Biochemist: The target is a Chryseobacterium secretion system C-terminal sorting domain-containing protein: MKNLTTIFILLFLSLFSTSFTDHQNQWENEITECGLRMKFVKLRKTQEFEVPCKSQTKKFVIDYQLNNETVKLNFYNKSKKLIQSAELSGISKKEVSLDYSGSFVVQISSKGGTGSVVIRTN

The starting nanobody, numbered sequentially, is: EVQLAESGGGLVEPGGSLRLSCAASGRIFSIELMGWGRQAPGKQRELVATIGSDGKANYVDSVKGRFTISRDNAKNTVYLQMNSLKPEDTAVYYCNALVLLSPNNPKESWGQGTQVTVSS

A model of the two together, with the target as the first chain:
């Protein structure tokens, strides 16, 4: 509980900071209910985002527009257990099913991925 | 800030060709990724093709072998050569760019669109 509150505050502040002040060398991102929008150039640092989700849905859509570098997404539950992965490059749409409902953590990593990734329902 | 101007749309018969152009302007440090999306009436916008600053292109399966994306970095312009057009290609085509406004300030921009209609 207390540790989750601290992590939530840090993720929350990071979201609002990156949304308000791009000149701080931050990638642009937006966390929504059951969703995440990211834009990045030459992504090399692994990043994690906690995505709140009260829905019972386990099915998500990933829309992406990327260069040829692979971008990897890992989905974790609150206990940091891996529940799903996706590898993305180029442009497409991918459906993923999580064997899990509720809030989750998305880890994003790459060796130079550039573009945008949107995780959403429907 | 960043403006994308599409041109080259029109009416064409099935099997025909069109070439779309999109010029980027404004205060831009660099253009990192350019591409094209399309939206048919009553449907969601779908991505079609992208091209990176290294010149490497990516396409969705439905247009591979028929469409070719290219860019002219000196003119900040991207092109989409569309061959063997089908009625299913009928849509508004939107130019897209991911730019840096400054070294660590990315911005995504979309154009206003150009209509492509493929009908007999």
């Amino acid at each position: 509980m207390k540790n989750l509150t601290t992590i939530f505050i840090l993720l929350f502040l990071s979201l609002f900071s990156t949304s308000f002040t791009d000149h701080q060398n931050q990638w642009e991102n937006e966390i929504t209910e059951c969703g995440l929008r990211m834009k990045f150039v030459k992504l090399r640092k692994t990043q994690e985002f906690e995505v709140p989700c009260k829905s019972q849905t386990k099915k998500f859509v990933i829309d992406y527009q990327l260069n040829n570098e692979t971008v990897k997404l890992n989905f974790y539950n609150k206990s940091k257990k891996l529940i799903q992965s996706a590898e993305l490059s180029g442009i497409s749409k991918k459906e993923v099913s999580l064997d899990y409902s509720g809030s989750f953590v998305v880890q994003i990593s790459s060796k130079g991925g550039t573009g945008s990734v949107v995780i959403r329902t429907n | 800030e960043v403006q994308l101007a599409e041109s080259g749309g029109g009416l064409v018969e099935p099997g025909g060709s069109l070439r779309l152009s999109c010029a980027a302007s404004g205060r831009i440090f660099s253009i990192e990724l350019m591409g094209w999306g399309r939206q048919a009436p009553g449907k969601q916008r779908e991505l079609v093709a992208t091209i990176g600053s290294d010149g490497k292109a990516n396409y969705v399966d439905s247009v591979k072998g028929r469409f070719t994306i290219s860019r002219d970095n000196a003119k900040n312009t991207v092109y989409l050569q569309m061959n063997s057009l089908k009625p299913e290609d009928t849509a508004v085509y939107y130019c897209n760019a991911l730019v840096l406004l400054s070294p660590n300030n990315p911005k995504e921009s979309w154009g206003q669109g150009t209509q492509v209609t493929v009908s007999s």

Structural biologist: Every structure and outcome here is computed rather than measured.

Biochemist: Is methionine in place of the binder's Glu32, in CDR1, bad news for binding?

Structural biologist: Yes, predicted binding suffers. Glutamate rests against the target's Val41, whereas the methionine variant has no reliable placement, so its contacts are unknown. The starting design remains the incumbent, our best so far.

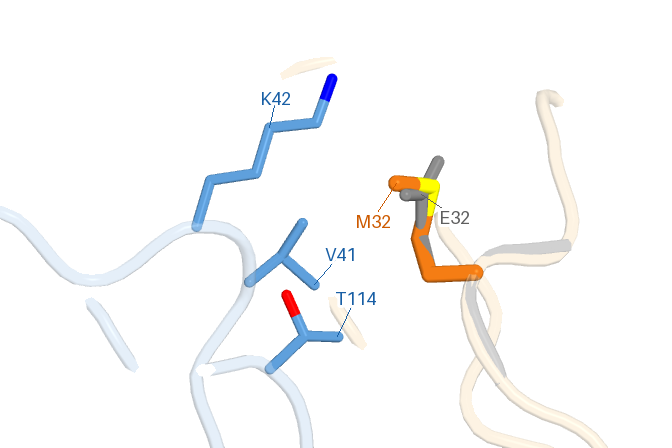
Methionine (orange) in place of Glu32 (gray), overlaid on the earlier pose, with target Val41, Lys42 and Thr114 (blue). The close-ups each come from a single predicted structure, whose polar contacts are dashed; the description keeps to bonds found in a majority of the models.

Biochemist: True or false: glutamine in place of Pro103, in CDR3, loosens binding.

Structural biologist: False; it is predicted to bind more tightly and becomes the incumbent. Proline makes no consistent contact, while glutamine forms a backbone hydrogen bond with target Gln26. Removing proline's ring may free the loop to make that bond.

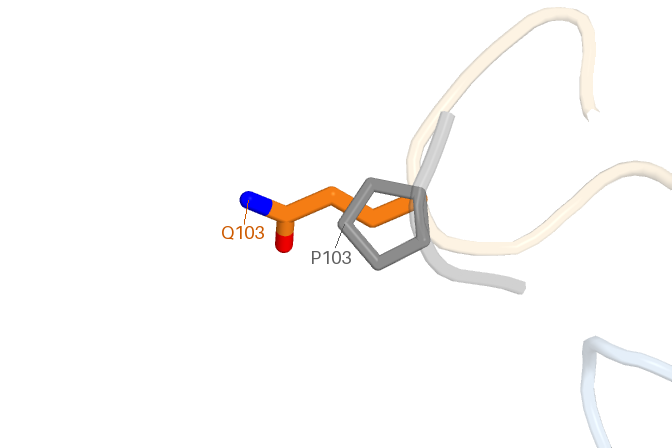
Glutamine in place of the binder's Pro103.

Biochemist: Briefly, what does tyrosine in place of Leu100, also in CDR3, do?

Structural biologist: It sharply erodes predicted binding. Leucine nestles against target Gln26 and Val41; with tyrosine, no convincing complex emerges. The ring may be too large for that spot, and leucine stays.

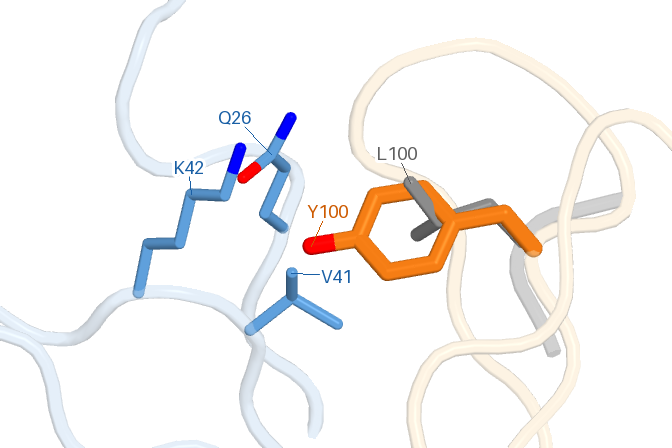
Tyrosine in place of Leu100, overlaid on the earlier pose, with target Gln26, Val41 and Lys42.

Biochemist: Does tyrosine in place of Gly35, in CDR1, hurt?

Structural biologist: Yes, modelled binding suffers, so glycine stays. Glycine only grazes target Gln65, while tyrosine presses against it and forms a hydrogen bond. But the binder's Leu33 and Thr50 lose their packing with Gln65, and its Asn96 loses a hydrogen bond there. Those losses seem to outweigh the gains, which include Leu33 touching target Thr114 and binder Glu108 forming a salt bridge with target Lys39.

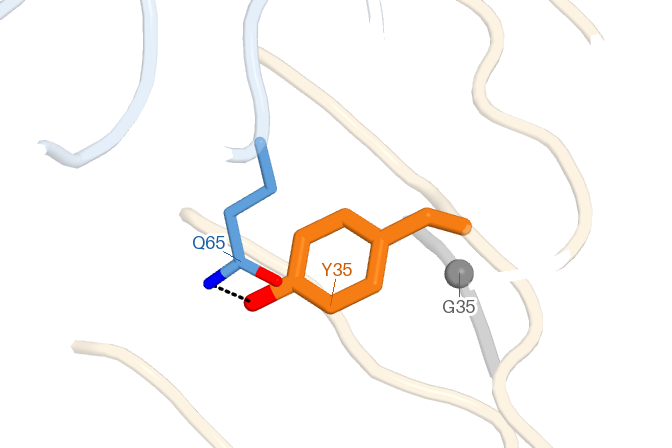
Tyrosine in place of Gly35, with target Gln65.

Biochemist: True or false: arginine in place of the binder's Gln103 weakens binding.

Structural biologist: False; predicted binding is roughly equal, and we keep glutamine. The backbone hydrogen bond to target Gln26 persists, and binder Leu98 picks up target Lys39. That suggests the backbone matters more here than the side chain.

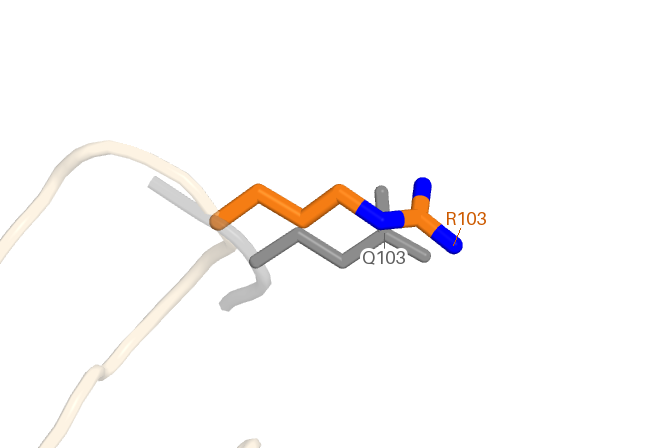
Arginine in place of the binder's Gln103.

Biochemist: How does isoleucine in place of Leu33, in CDR1, affect binding?

Structural biologist: It lowers predicted affinity, so leucine stays. Leucine lies across target Gln65, Leu66 and Asn67, whereas isoleucine meets Thr114 instead. The two are the same size, but isoleucine branches nearer the backbone, so shape probably decides this round.

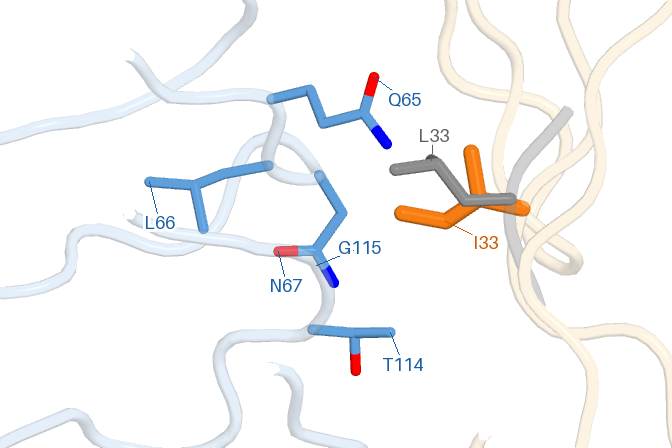
Isoleucine in place of Leu33, with target Gln65, Leu66, Asn67 and Thr114.

Biochemist: Is valine in place of the binder's Leu100 bad news?

Structural biologist: No, the prediction is neutral, and the incumbent stands. The shorter valine keeps target Gln26 but gives up Val41. Elsewhere, binder Leu98 gains target Lys39, and binder Asn104 loses target Asn25. This position apparently accepts a smaller aliphatic group more readily than a bulky ring.

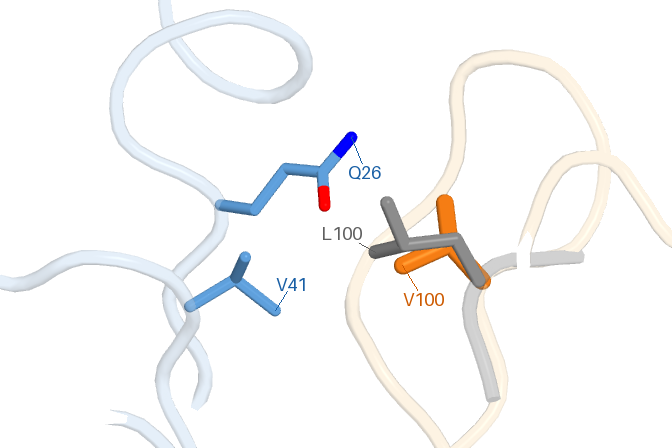
Valine in place of Leu100, with target Gln26 and Val41.

Biochemist: True or false: with tyrosine in place of Asn104, in CDR3, the nanobody binds less tightly.

Structural biologist: False; computed binding tightens, giving a new incumbent. Both residues lean on target Asn25, and binder Leu98 gains contact with target Lys39. That gain also appears in neutral rounds, so the contacts don't clearly explain the improvement.

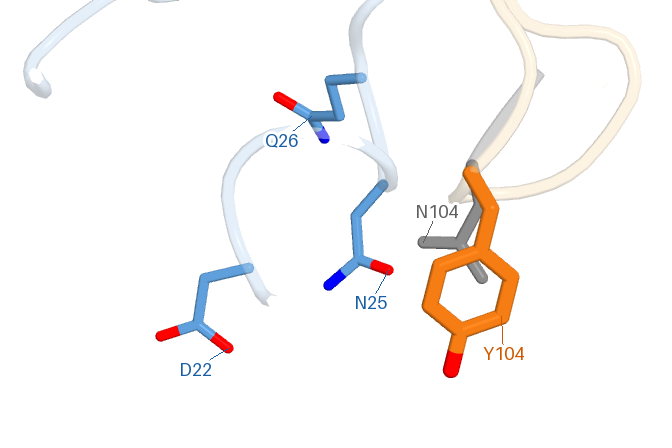
Tyrosine in place of Asn104, with target Asp22, Asn25 and Gln26.

Biochemist: On this incumbent, what does methionine in place of Glu32 do?

Structural biologist: It greatly weakens predicted binding, so glutamate stays. Glutamate still sits against target Val41, and methionine again leaves the binder without a dependable pose. The changes adopted in CDR3 don't rescue it.

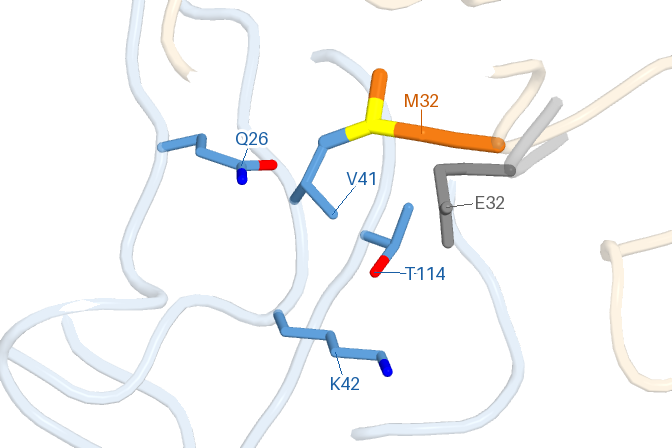
Methionine in place of Glu32, with target Gln26, Val41, Lys42 and Thr114.

Biochemist: Does phenylalanine in place of the binder's Tyr104 do harm?

Structural biologist: No, expected binding is about level, and tyrosine is retained. The ring trades target Asn25 for His23 and Gln24, so tyrosine's hydroxyl looks dispensable.

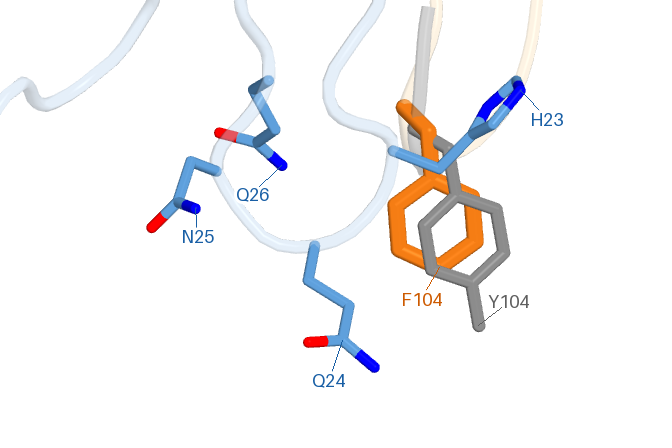
Phenylalanine in place of Tyr104, with target His23, Gln24, Asn25 and Gln26.

Biochemist: True or false: tyrosine in place of Glu108, in CDR3, costs affinity.

Structural biologist: False; predicted affinity is much the same, so the incumbent holds. Here glutamate only brushes target Lys39, Gln65 and Ser116. Tyrosine packs against the latter two and hydrogen-bonds to Gln65, while binder Tyr104 gains target His23. Extra contacts need not make a better design.

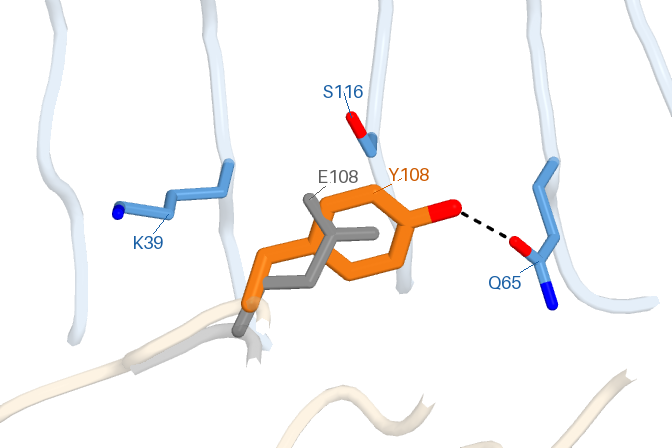
Tyrosine in place of Glu108, with target Lys39, Gln65 and Ser116.

Biochemist: What comes of isoleucine in place of the binder's Glu32?

Structural biologist: Modelled binding falls steeply, and the change is dropped. Glutamate contacts target Val41, but this variant cannot be placed with confidence. Both hydrophobic replacements fare poorly, hinting that charge or polarity matters, though contact with a valine doesn't explain why.

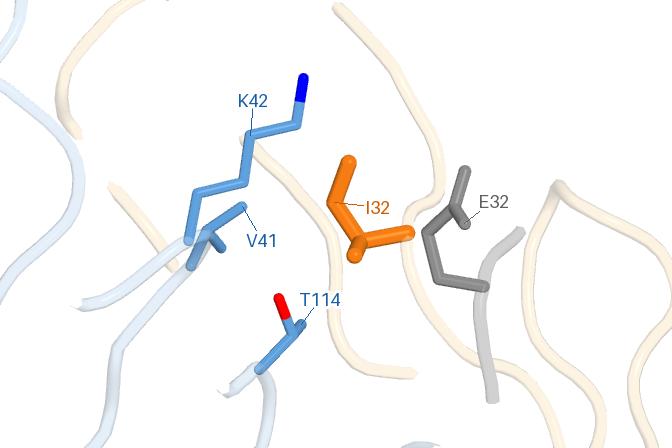
Isoleucine in place of Glu32, with target Val41, Lys42 and Thr114.

Biochemist: Is serine in place of the binder's Tyr104 bad for binding?

Structural biologist: No, it is predicted to be neutral, and tyrosine stays. Serine gives up the packing on target Asn25 and merely skims Gln26, so even the ring seems unnecessary.

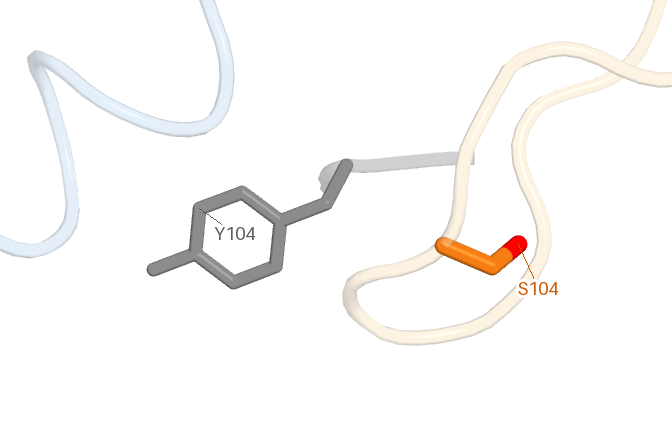
Serine in place of Tyr104, with the earlier binder overlaid on the new pose.

Biochemist: True or false: tyrosine in place of Pro106, in CDR3, loosens the grip.

Structural biologist: True, predicted binding is far weaker, so proline stays. It fits against target Gln26, Trp27 and Lys39, while the tyrosine variant finds no trustworthy pose. Proline's compact ring may both suit that surface and hold the loop in shape.

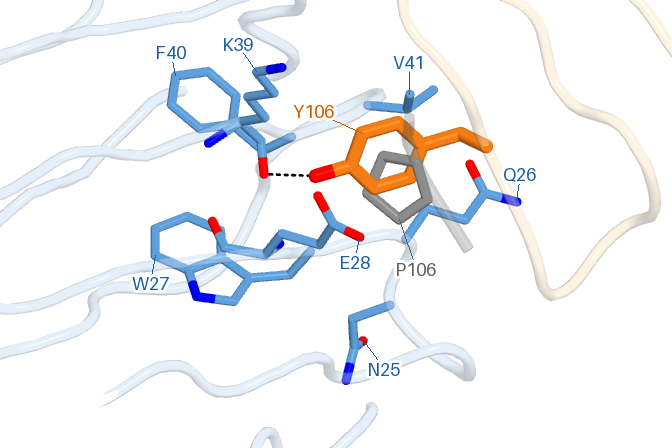
Tyrosine in place of Pro106, with target residues including Gln26, Trp27, Glu28 and Lys39.

Biochemist: What is the effect of threonine in place of the binder's Tyr104?

Structural biologist: It leaves computed binding about as is, and the incumbent stands. Packing on target Asn25 gives way to glancing contact with Asn25, Gln26 and Trp27, and binder Lys56 loses target Asn68. With such different residues matching tyrosine, the earlier gain may owe more to removing asparagine.

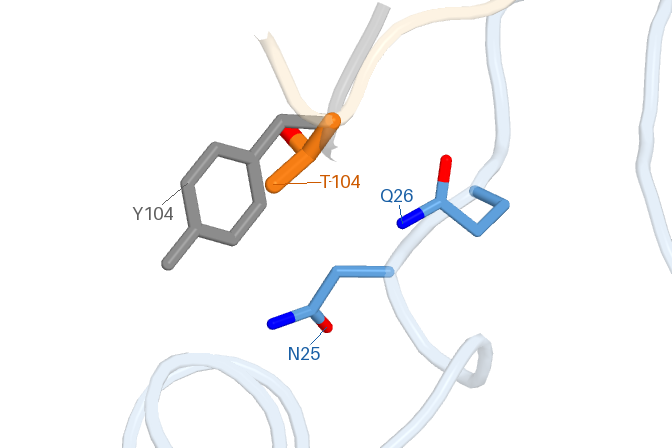
Threonine in place of Tyr104, with the earlier binder overlaid on the new pose, beside target Asn25 and Gln26.

Biochemist: Is methionine in place of the binder's Glu108 bad news?

Structural biologist: No, good news: predicted binding rises, making this the incumbent. Both residues make only faint contact with target Lys39, Gln65 and Ser116, which leaves the gain unexplained. Losing the charge is unlikely to be the whole story, since tyrosine brings no benefit.

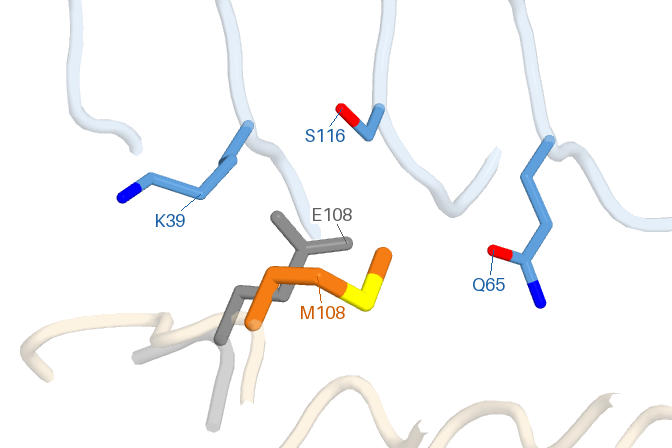
Methionine in place of Glu108, with target Lys39, Gln65 and Ser116.

Biochemist: True or false: leucine in place of the binder's Gly35 weakens binding.

Structural biologist: True, it is predicted to bind far less tightly, and glycine stays. Glycine scarcely reaches target Gln65, and leucine yields no credible placement. Taken with the tyrosine result, this suggests there is little room for a large side chain.

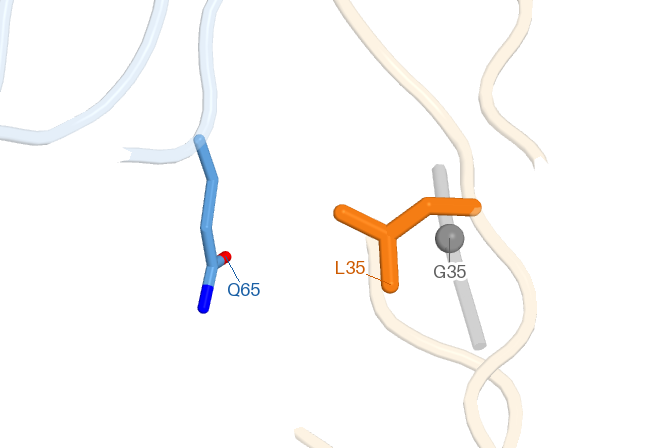
Leucine in place of Gly35, with target Gln65.

Biochemist: Which design comes out best overall?

Structural biologist: The one carrying Gln103, Tyr104 and Met108: EVQLAESGGGLVEPGGSLRLSCAASGRIFSIELMGWGRQAPGKQRELVATIGSDGKANYVDSVKGRFTISRDNAKNTVYLQMNSLKPEDTAVYYCNALVLLSQYNPKMSWGQGTQVTVSS

It is predicted to bind far better than the starting design, with moderate confidence in the modelled interface.

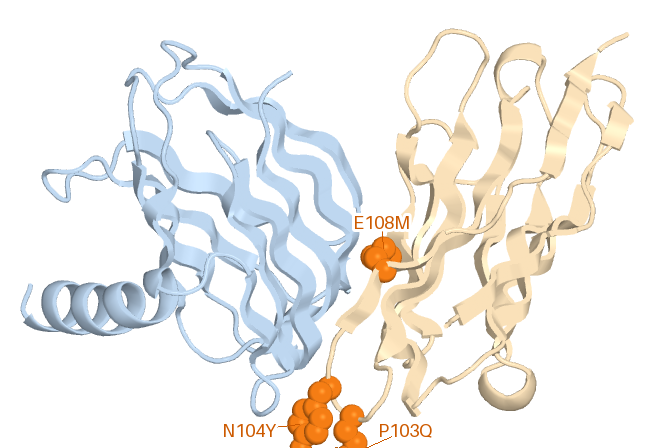
The final complex, with the target pale blue, the binder pale orange and side chains that differ from the start as orange spheres.

Biochemist: So what does this target want from a binder?

Structural biologist: The predictions favor preserving the cluster around target Gln65: packing from the binder's Leu33 and Leu47, hydrogen bonds from its Thr50 and Asn96, and space left by its Gly35. Binder Val60 meets target Ile91, binder Lys56 and Asn58 meet target Asn68, and binder Leu98 meets target Lys39 and Gly115, though no round tests those positions.

Around target Gln26 and Val41, they favor a binder with glutamate at 32, a modest aliphatic side chain at 100, a residue at 103 that permits the backbone hydrogen bond, and proline at 106. Position 104 accepts aromatic or small hydroxyl-bearing residues, and methionine does best of those tried at 108. They argue against hydrophobic replacements at 32, isoleucine at 33, bulk at 35, and tyrosine at 100 or 106.